Researcher: The surface this nanobody covers on dUTP diphosphatase from Pseudomonadota is made of several helical stretches and their adjoining loops.

The target sequence is: MLQLQDGINNRINGDWRRAGNPWYRAIWTECSELMDHIGWKWWKRQEPDMPQVHLELVDILHFGLSELLQLHGSAVAATTYAIAAYEEYAATTPIVTDVATRLSLIEAFAAETLSNRSFDLHTFANLAVAFELGEASLFEKYVGKNVLNTFRQDHGYKDGTYQKIWGGREDNEWLSEIASSIPKCASTFSVELYRQLTEKYQEVSVGR

The starting nanobody is: EVQLVESGGGLVQAGGSLRLSCVASGIGYNFKHAAWYRQPPGNERDWVATIPDYGTTYADSVKGRFTVSRDNAKNTLYLQMNSLEPEDTATYYCWDKYNNIWGQGTLVTVSS

Modeller: Every structure here is a model, and the effects on binding are computed estimates that no experiment has checked. Numbering runs sequentially along each chain, without an antibody scheme. All changes are in the binder, and each mutant is compared with the template, the best design so far.

Researcher: What happens with Thr50 to Ser and Tyr98 to Leu?

Modeller: Predicted affinity falls sharply, and no reliable pose emerges. In the template, CDR2's Thr50 hydrogen-bonds to the backbone of target Leu71, while CDR3's Tyr98 lies against target Asn116 and Arg117. Losing a methyl group and an aromatic ring may loosen both patches.

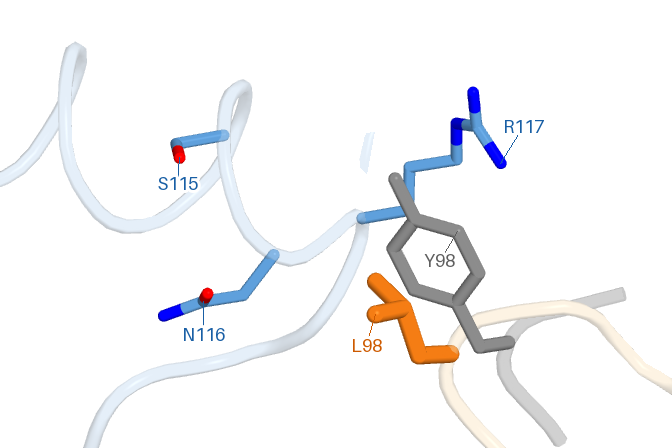
Tyr98 to Leu near target Asn116 and Arg117, with the old side chain gray, the new one orange and target residues blue. Dashes in these pictures mark polar contacts in a single prediction; the text counts only contacts that most of the models share.

Researcher: And Asp53 to Asn with Tyr98 to His?

Modeller: That is predicted to weaken binding. Asn53 in CDR2 removes a negative charge near target Asp120, and His98 keeps tyrosine's partners while adding a hydrogen bond. However, framework Trp47 loses its bond to the backbone of target His72. These contacts don't clearly explain the decline.

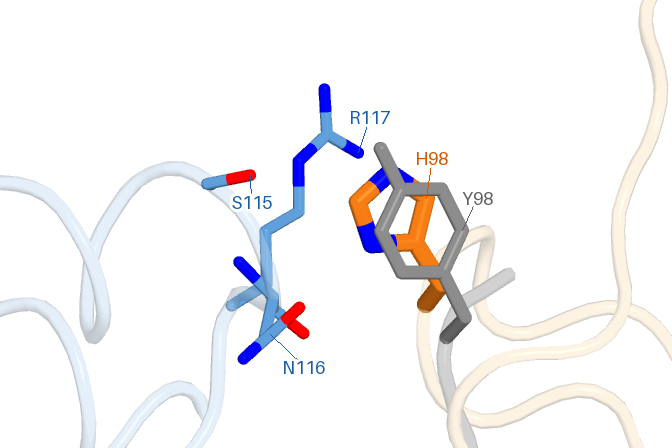
Tyr98 to His beside target Ser115, Asn116 and Arg117.

Researcher: What about Ala35 to Ser and Trp95 to His?

Modeller: The pair is computed to be highly unfavorable, leaving the binder's placement uncertain. Ala35 in CDR1 has no stable target contact, but Trp95 in CDR3 rests on target Ala19 and Leu71. A smaller, more polar histidine may cover them poorly.

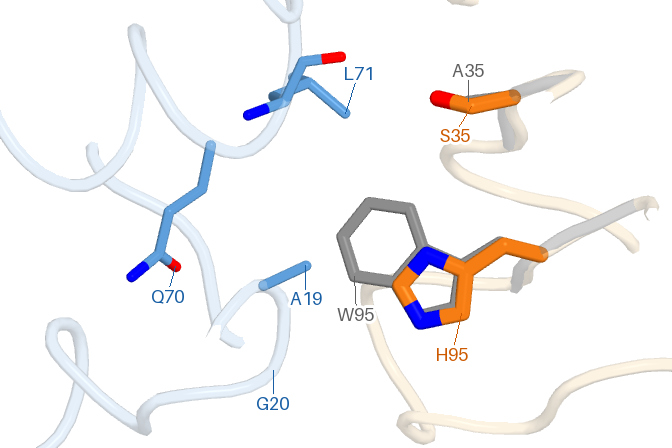
Trp95 to His and Ala35 to Ser, overlaid on the template's pose near target Ala19 and Leu71.

Researcher: How do Pro52 to Phe and Tyr54 to Lys fare?

Modeller: They are predicted to be about neutral, so the template stays. In CDR2, Phe52 adds target Leu68 and Leu71 to proline's contacts, whereas Lys54 gives up target Tyr81 and Ala85 and only grazes Tyr89. Gain and loss may cancel.

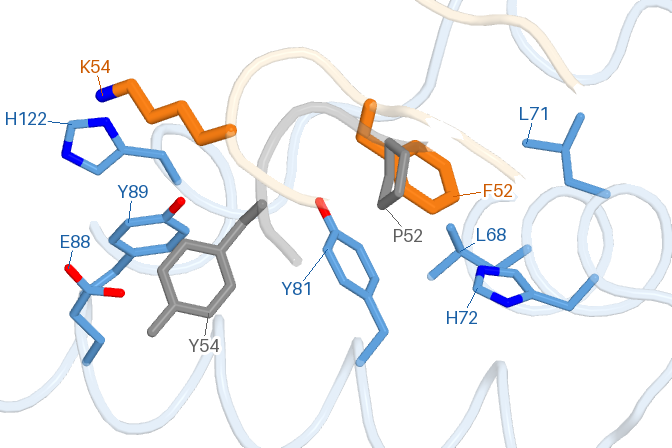
Pro52 to Phe and Tyr54 to Lys among target Leu68, Leu71, Tyr81 and Tyr89.

Researcher: Tyr58 to Ile with Asn100 to Lys?

Modeller: This is expected to reduce affinity greatly. Tyr58 in CDR2 makes no lasting target contact, and Asn100 in CDR3 sits against target Gly20. A long, charged lysine may fit that loop badly, though there is no dependable pose to show it.

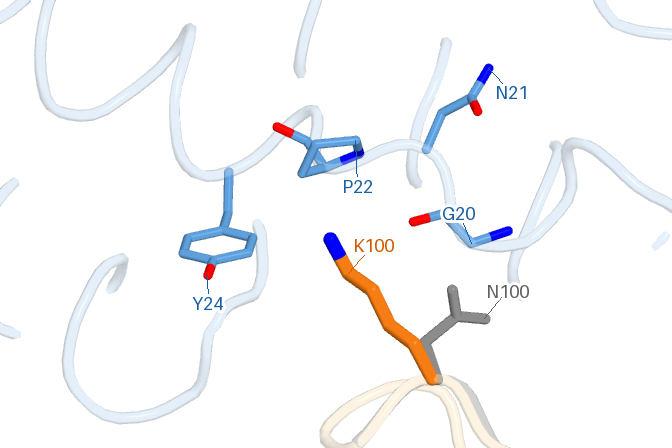
Asn100 to Lys, overlaid on the template's pose near target Gly20 and Asn21.

Researcher: What of His33 to Gln and Tyr98 to Asn?

Modeller: Predicted affinity falls. Gln33 in CDR1 meets target Leu71 more fully than histidine does. Asn98 hydrogen-bonds to the backbone of target Asn116 but loses tyrosine's packing and the backbone bond to target Arg117, which may outweigh the gains.

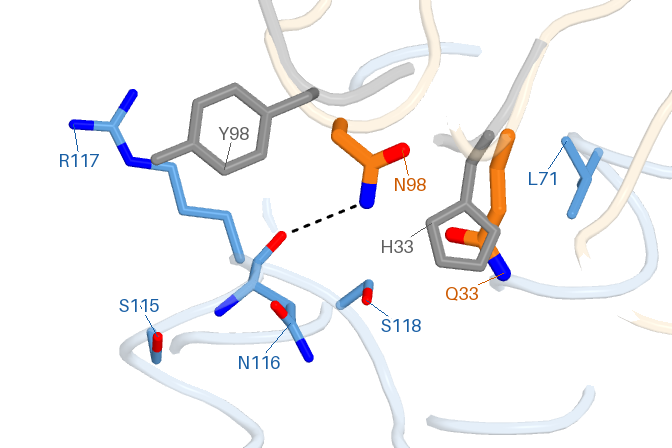
Tyr98 to Asn and His33 to Gln with target Leu71, Asn116 and Arg117.

Researcher: And His33 to Ile with Asp53 to Leu?

Modeller: These are predicted to strengthen binding, and both enter the template. Ile33 settles against target Leu71, which histidine only brushes. Leu53 contacts target Asn116 and removes the like charge near target Asp120. Better nonpolar packing and less repulsion plausibly help, even as binder Trp47 loses its hydrogen bond, but neither change can be credited alone.

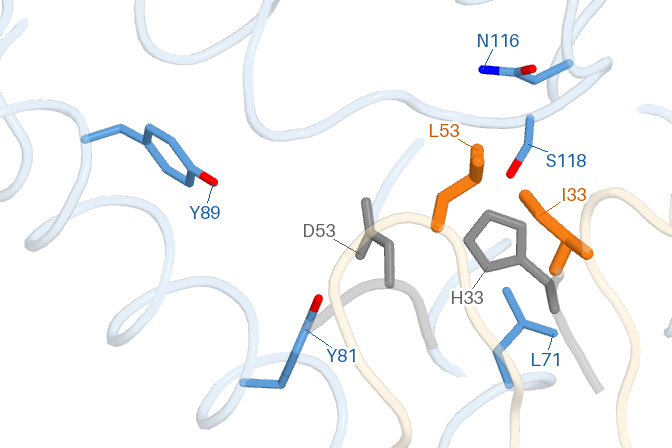
His33 to Ile and Asp53 to Leu near target Leu71 and Asn116.

Researcher: What follows from Pro52 to Ala and Trp95 to Tyr?

Modeller: Predicted affinity rises, and both are carried forward. Pro52 has no steady partner in the current template, whereas Ala52 touches target Tyr81. Tyr95 gives up target Leu71 but stays on target Ala19 and hydrogen-bonds to its backbone, presumably through the hydroxyl. Binder Tyr54 also gains a backbone bond to target Tyr81, though hydrogen bonds elsewhere are lost.

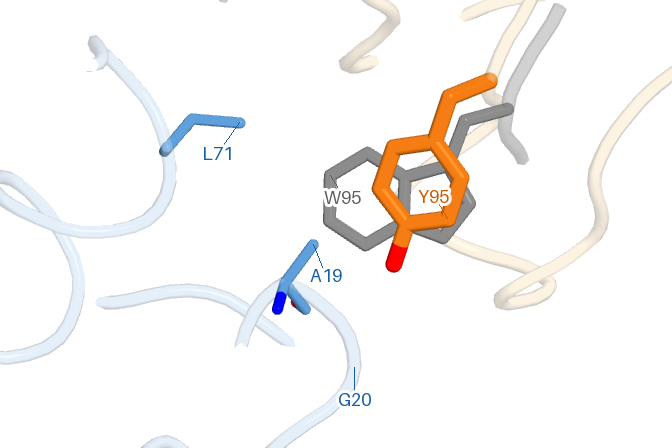
Trp95 to Tyr beside target Ala19, Gly20 and Leu71.

Researcher: Lys32 to Ser with Tyr54 to Trp?

Modeller: That is predicted to be strongly deleterious. Ser32 in CDR1 loses lysine's hydrogen bond to the backbone of target Ser115. Trp54 still lies on target Tyr81 and Ala85, but no longer touches His122 or hydrogen-bonds to Tyr81 and Asp120. Binder Lys97 also loses its salt bridge to target Glu67, so missing polar links are a likely cause.

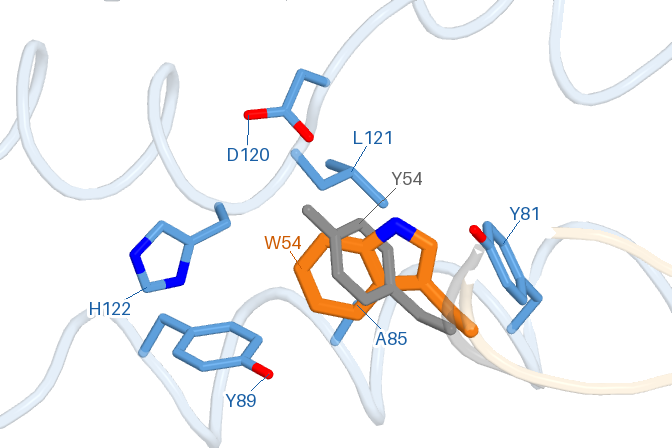
Tyr54 to Trp among target Tyr81, Ala85, Asp120 and His122.

Researcher: How about Ala52 to Gly and Tyr95 to Val?

Modeller: Predicted affinity drops steeply, with no trustworthy pose. Glycine removes the methyl group near target Tyr81 and may loosen CDR2, while valine has neither ring nor hydroxyl to offer target Ala19.

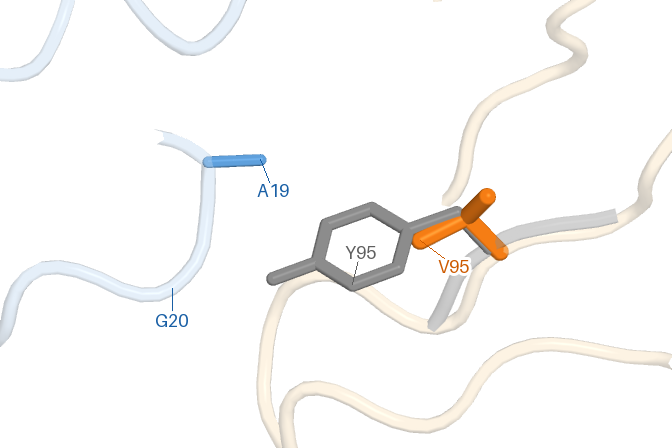
Tyr95 to Val, overlaid on the template's pose near target Ala19 and Gly20.

Researcher: And Tyr54 to Lys with Tyr98 to His?

Modeller: The combination is computed to be unfavorable. Lys54 hydrogen-bonds to target Tyr89 but abandons target Tyr81, Ala85, Asp120 and His122. Since His98 retains tyrosine's contacts, position 54 is the likelier cause.

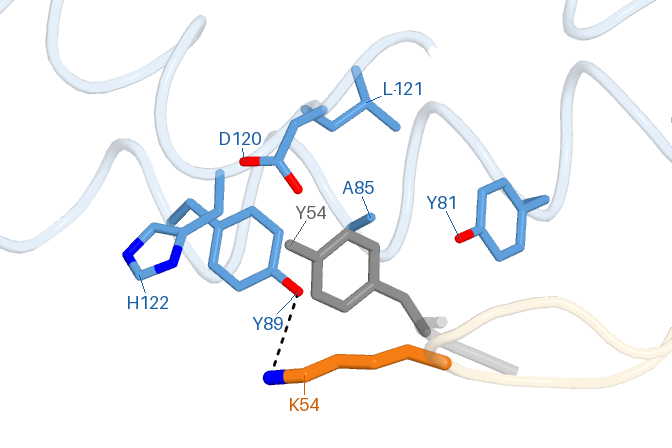
Tyr54 to Lys near target Tyr81, Tyr89 and Asp120.

Researcher: What do Lys97 to Arg and Tyr98 to Asp do?

Modeller: They are predicted to weaken binding severely, and the pose is unresolved. Lys97 in CDR3 pairs with target Glu67 and leans on target Leu71. Arginine keeps the charge with a bulkier tip, while aspartate removes the neighboring ring. Either could disturb the fit.

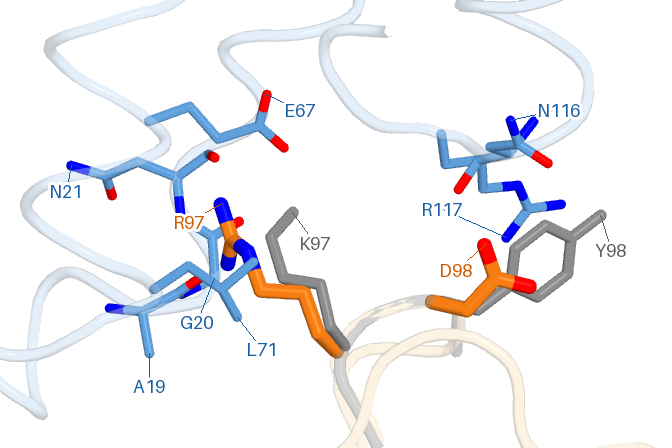
Lys97 to Arg and Tyr98 to Asp, overlaid on the template's pose near target Glu67 and Arg117.

Researcher: Tyr54 to Ile with Tyr95 to Leu?

Modeller: This mutant is expected to reduce affinity markedly and cannot be placed reliably. Both side chains lose the ability to hydrogen-bond, near target Asp120 and Ala19 respectively, suggesting that hydrophobic bulk cannot replace both tyrosines.

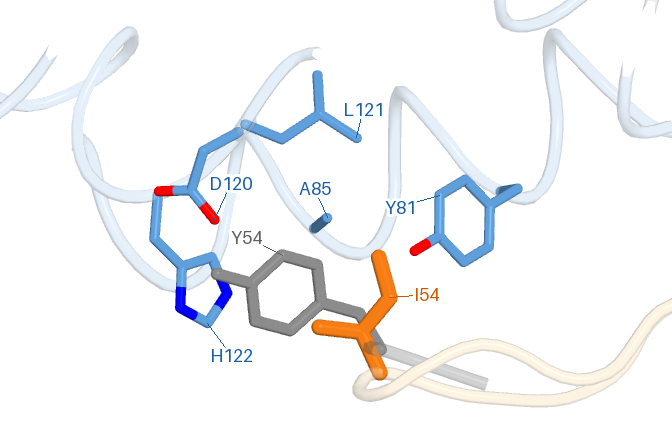
Tyr54 to Ile, overlaid on the template's pose near target Tyr81 and Asp120.

Researcher: What about Ile33 to Val and Tyr95 to Phe?

Modeller: They are computed to be very unfavorable, with no convincing pose. Valine shortens the side chain against target Leu71, and phenylalanine lacks the hydroxyl for bonding to target Ala19. That hydroxyl may matter, although this pair doesn't isolate it.

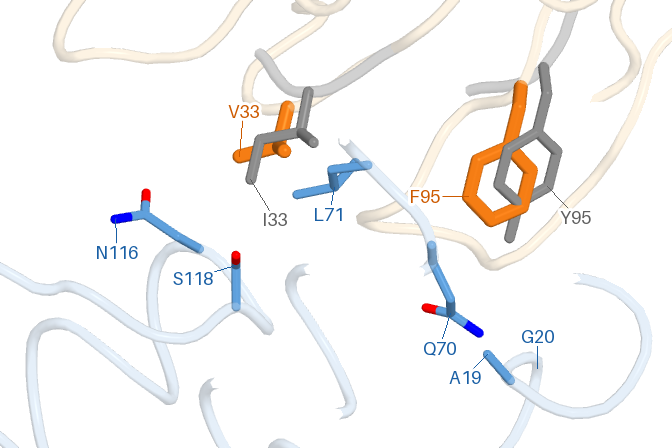
Ile33 to Val and Tyr95 to Phe with target Ala19 and Leu71.

Researcher: And Lys32 to Ile with Tyr98 to Phe?

Modeller: Predicted affinity falls a long way, and the binding mode becomes uncertain. Isoleucine's side chain cannot hydrogen-bond to target Ser115. Phenylalanine keeps a ring but may suit the polar target residues Asn116 and Arg117 less well.

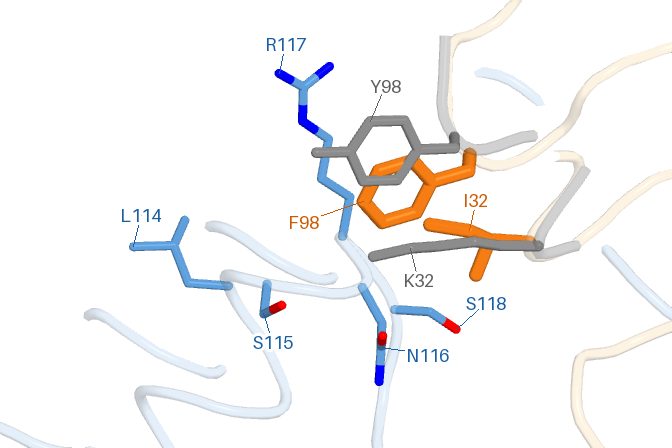
Tyr98 to Phe and Lys32 to Ile, overlaid on the template's pose near target Ser115, Asn116 and Arg117.

Researcher: How do Tyr29 to Pro and Thr57 to Ser fare?

Modeller: They are predicted to be beneficial, and both join the template. Position 29 in CDR1 has no stable target contact before or after. Ser57 in CDR2 keeps the hydrogen bond to target His72 but sheds packing on target Ala77 and Tyr81, while binder Lys32 gains a bond and packing with target Asn116. Proline may shape CDR1 helpfully, but the contacts explain this only partly.

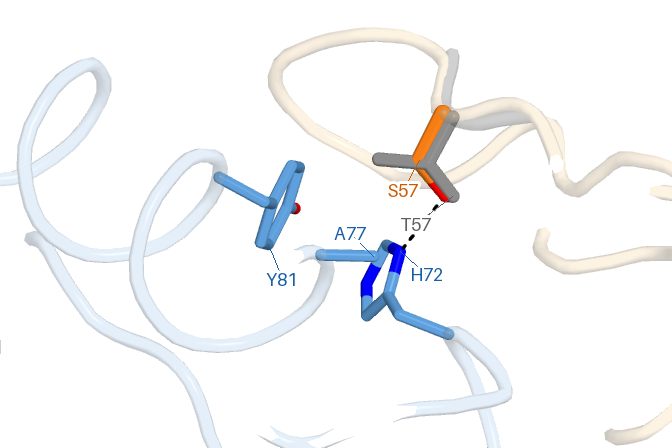
Thr57 to Ser beside target His72, Ala77 and Tyr81.

Researcher: Tyr54 to Met with Tyr95 to Pro?

Modeller: That is predicted to be highly deleterious, with no settled pose. Methionine lacks the ring and hydroxyl that engage target Tyr81, Asp120 and their neighbors. Proline removes the ring against target Ala19 and may distort the binder's backbone.

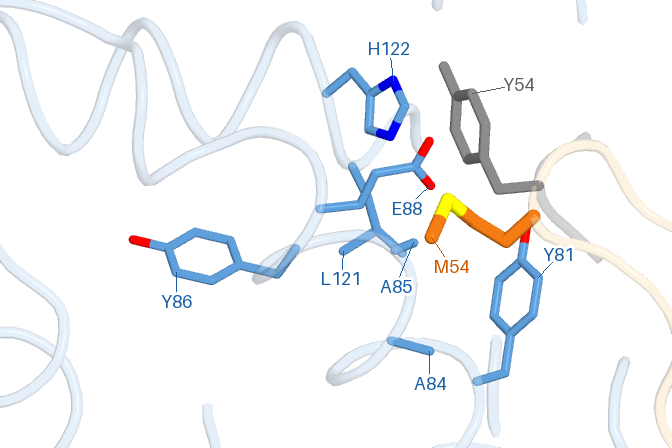
Tyr54 to Met, overlaid on the template's pose near target Tyr81, Ala85 and His122.

Researcher: Which design comes out best overall?

Modeller: The one combining Tyr29 to Pro, His33 to Ile, Pro52 to Ala, Asp53 to Leu, Thr57 to Ser and Trp95 to Tyr. Its predicted affinity is far above the starting design's, and its interface is modeled with confidence.

Its sequence is: EVQLVESGGGLVQAGGSLRLSCVASGIGPNFKIAAWYRQPPGNERDWVATIALYGTSYADSVKGRFTVSRDNAKNTLYLQMNSLEPEDTATYYCYDKYNNIWGQGTLVTVSS

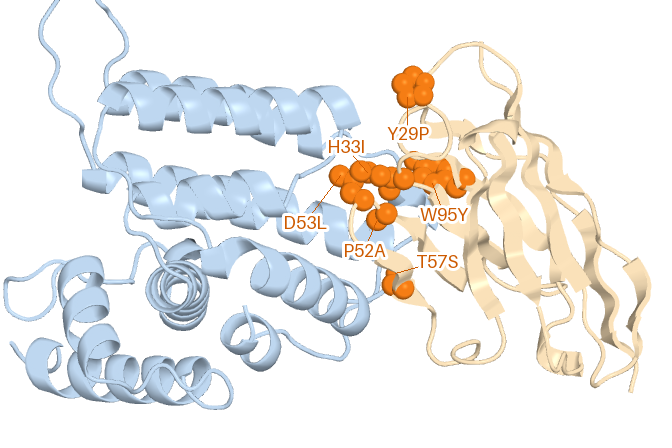
The final complex, with the target pale blue, the binder pale orange and side chains that differ from the start as orange spheres.

Researcher: So what does this target want from a binder?

Modeller: The predictions favor tyrosines that both pack and hydrogen-bond: binder Tyr54 at target Tyr81 and Asp120, Tyr95 at target Ala19, and Tyr98 at target Asn116 and Arg117. They also favor nonpolar side chains at binder positions 33 and 53, small ones at 52 and 57, and lysines at 32 and 97. Binder Thr50 and Trp47 cover the target around Leu71 and His72, while framework Tyr37, Glu44, Arg45 and Trp102 gather around target Trp16, with Glu44 pairing with target Arg17.

They argue against replacing those tyrosines, even with other aromatics, and possibly against an acid near target Asp120 or a lysine near target Gly20. Because every change comes paired with another, each single-position preference remains an inference.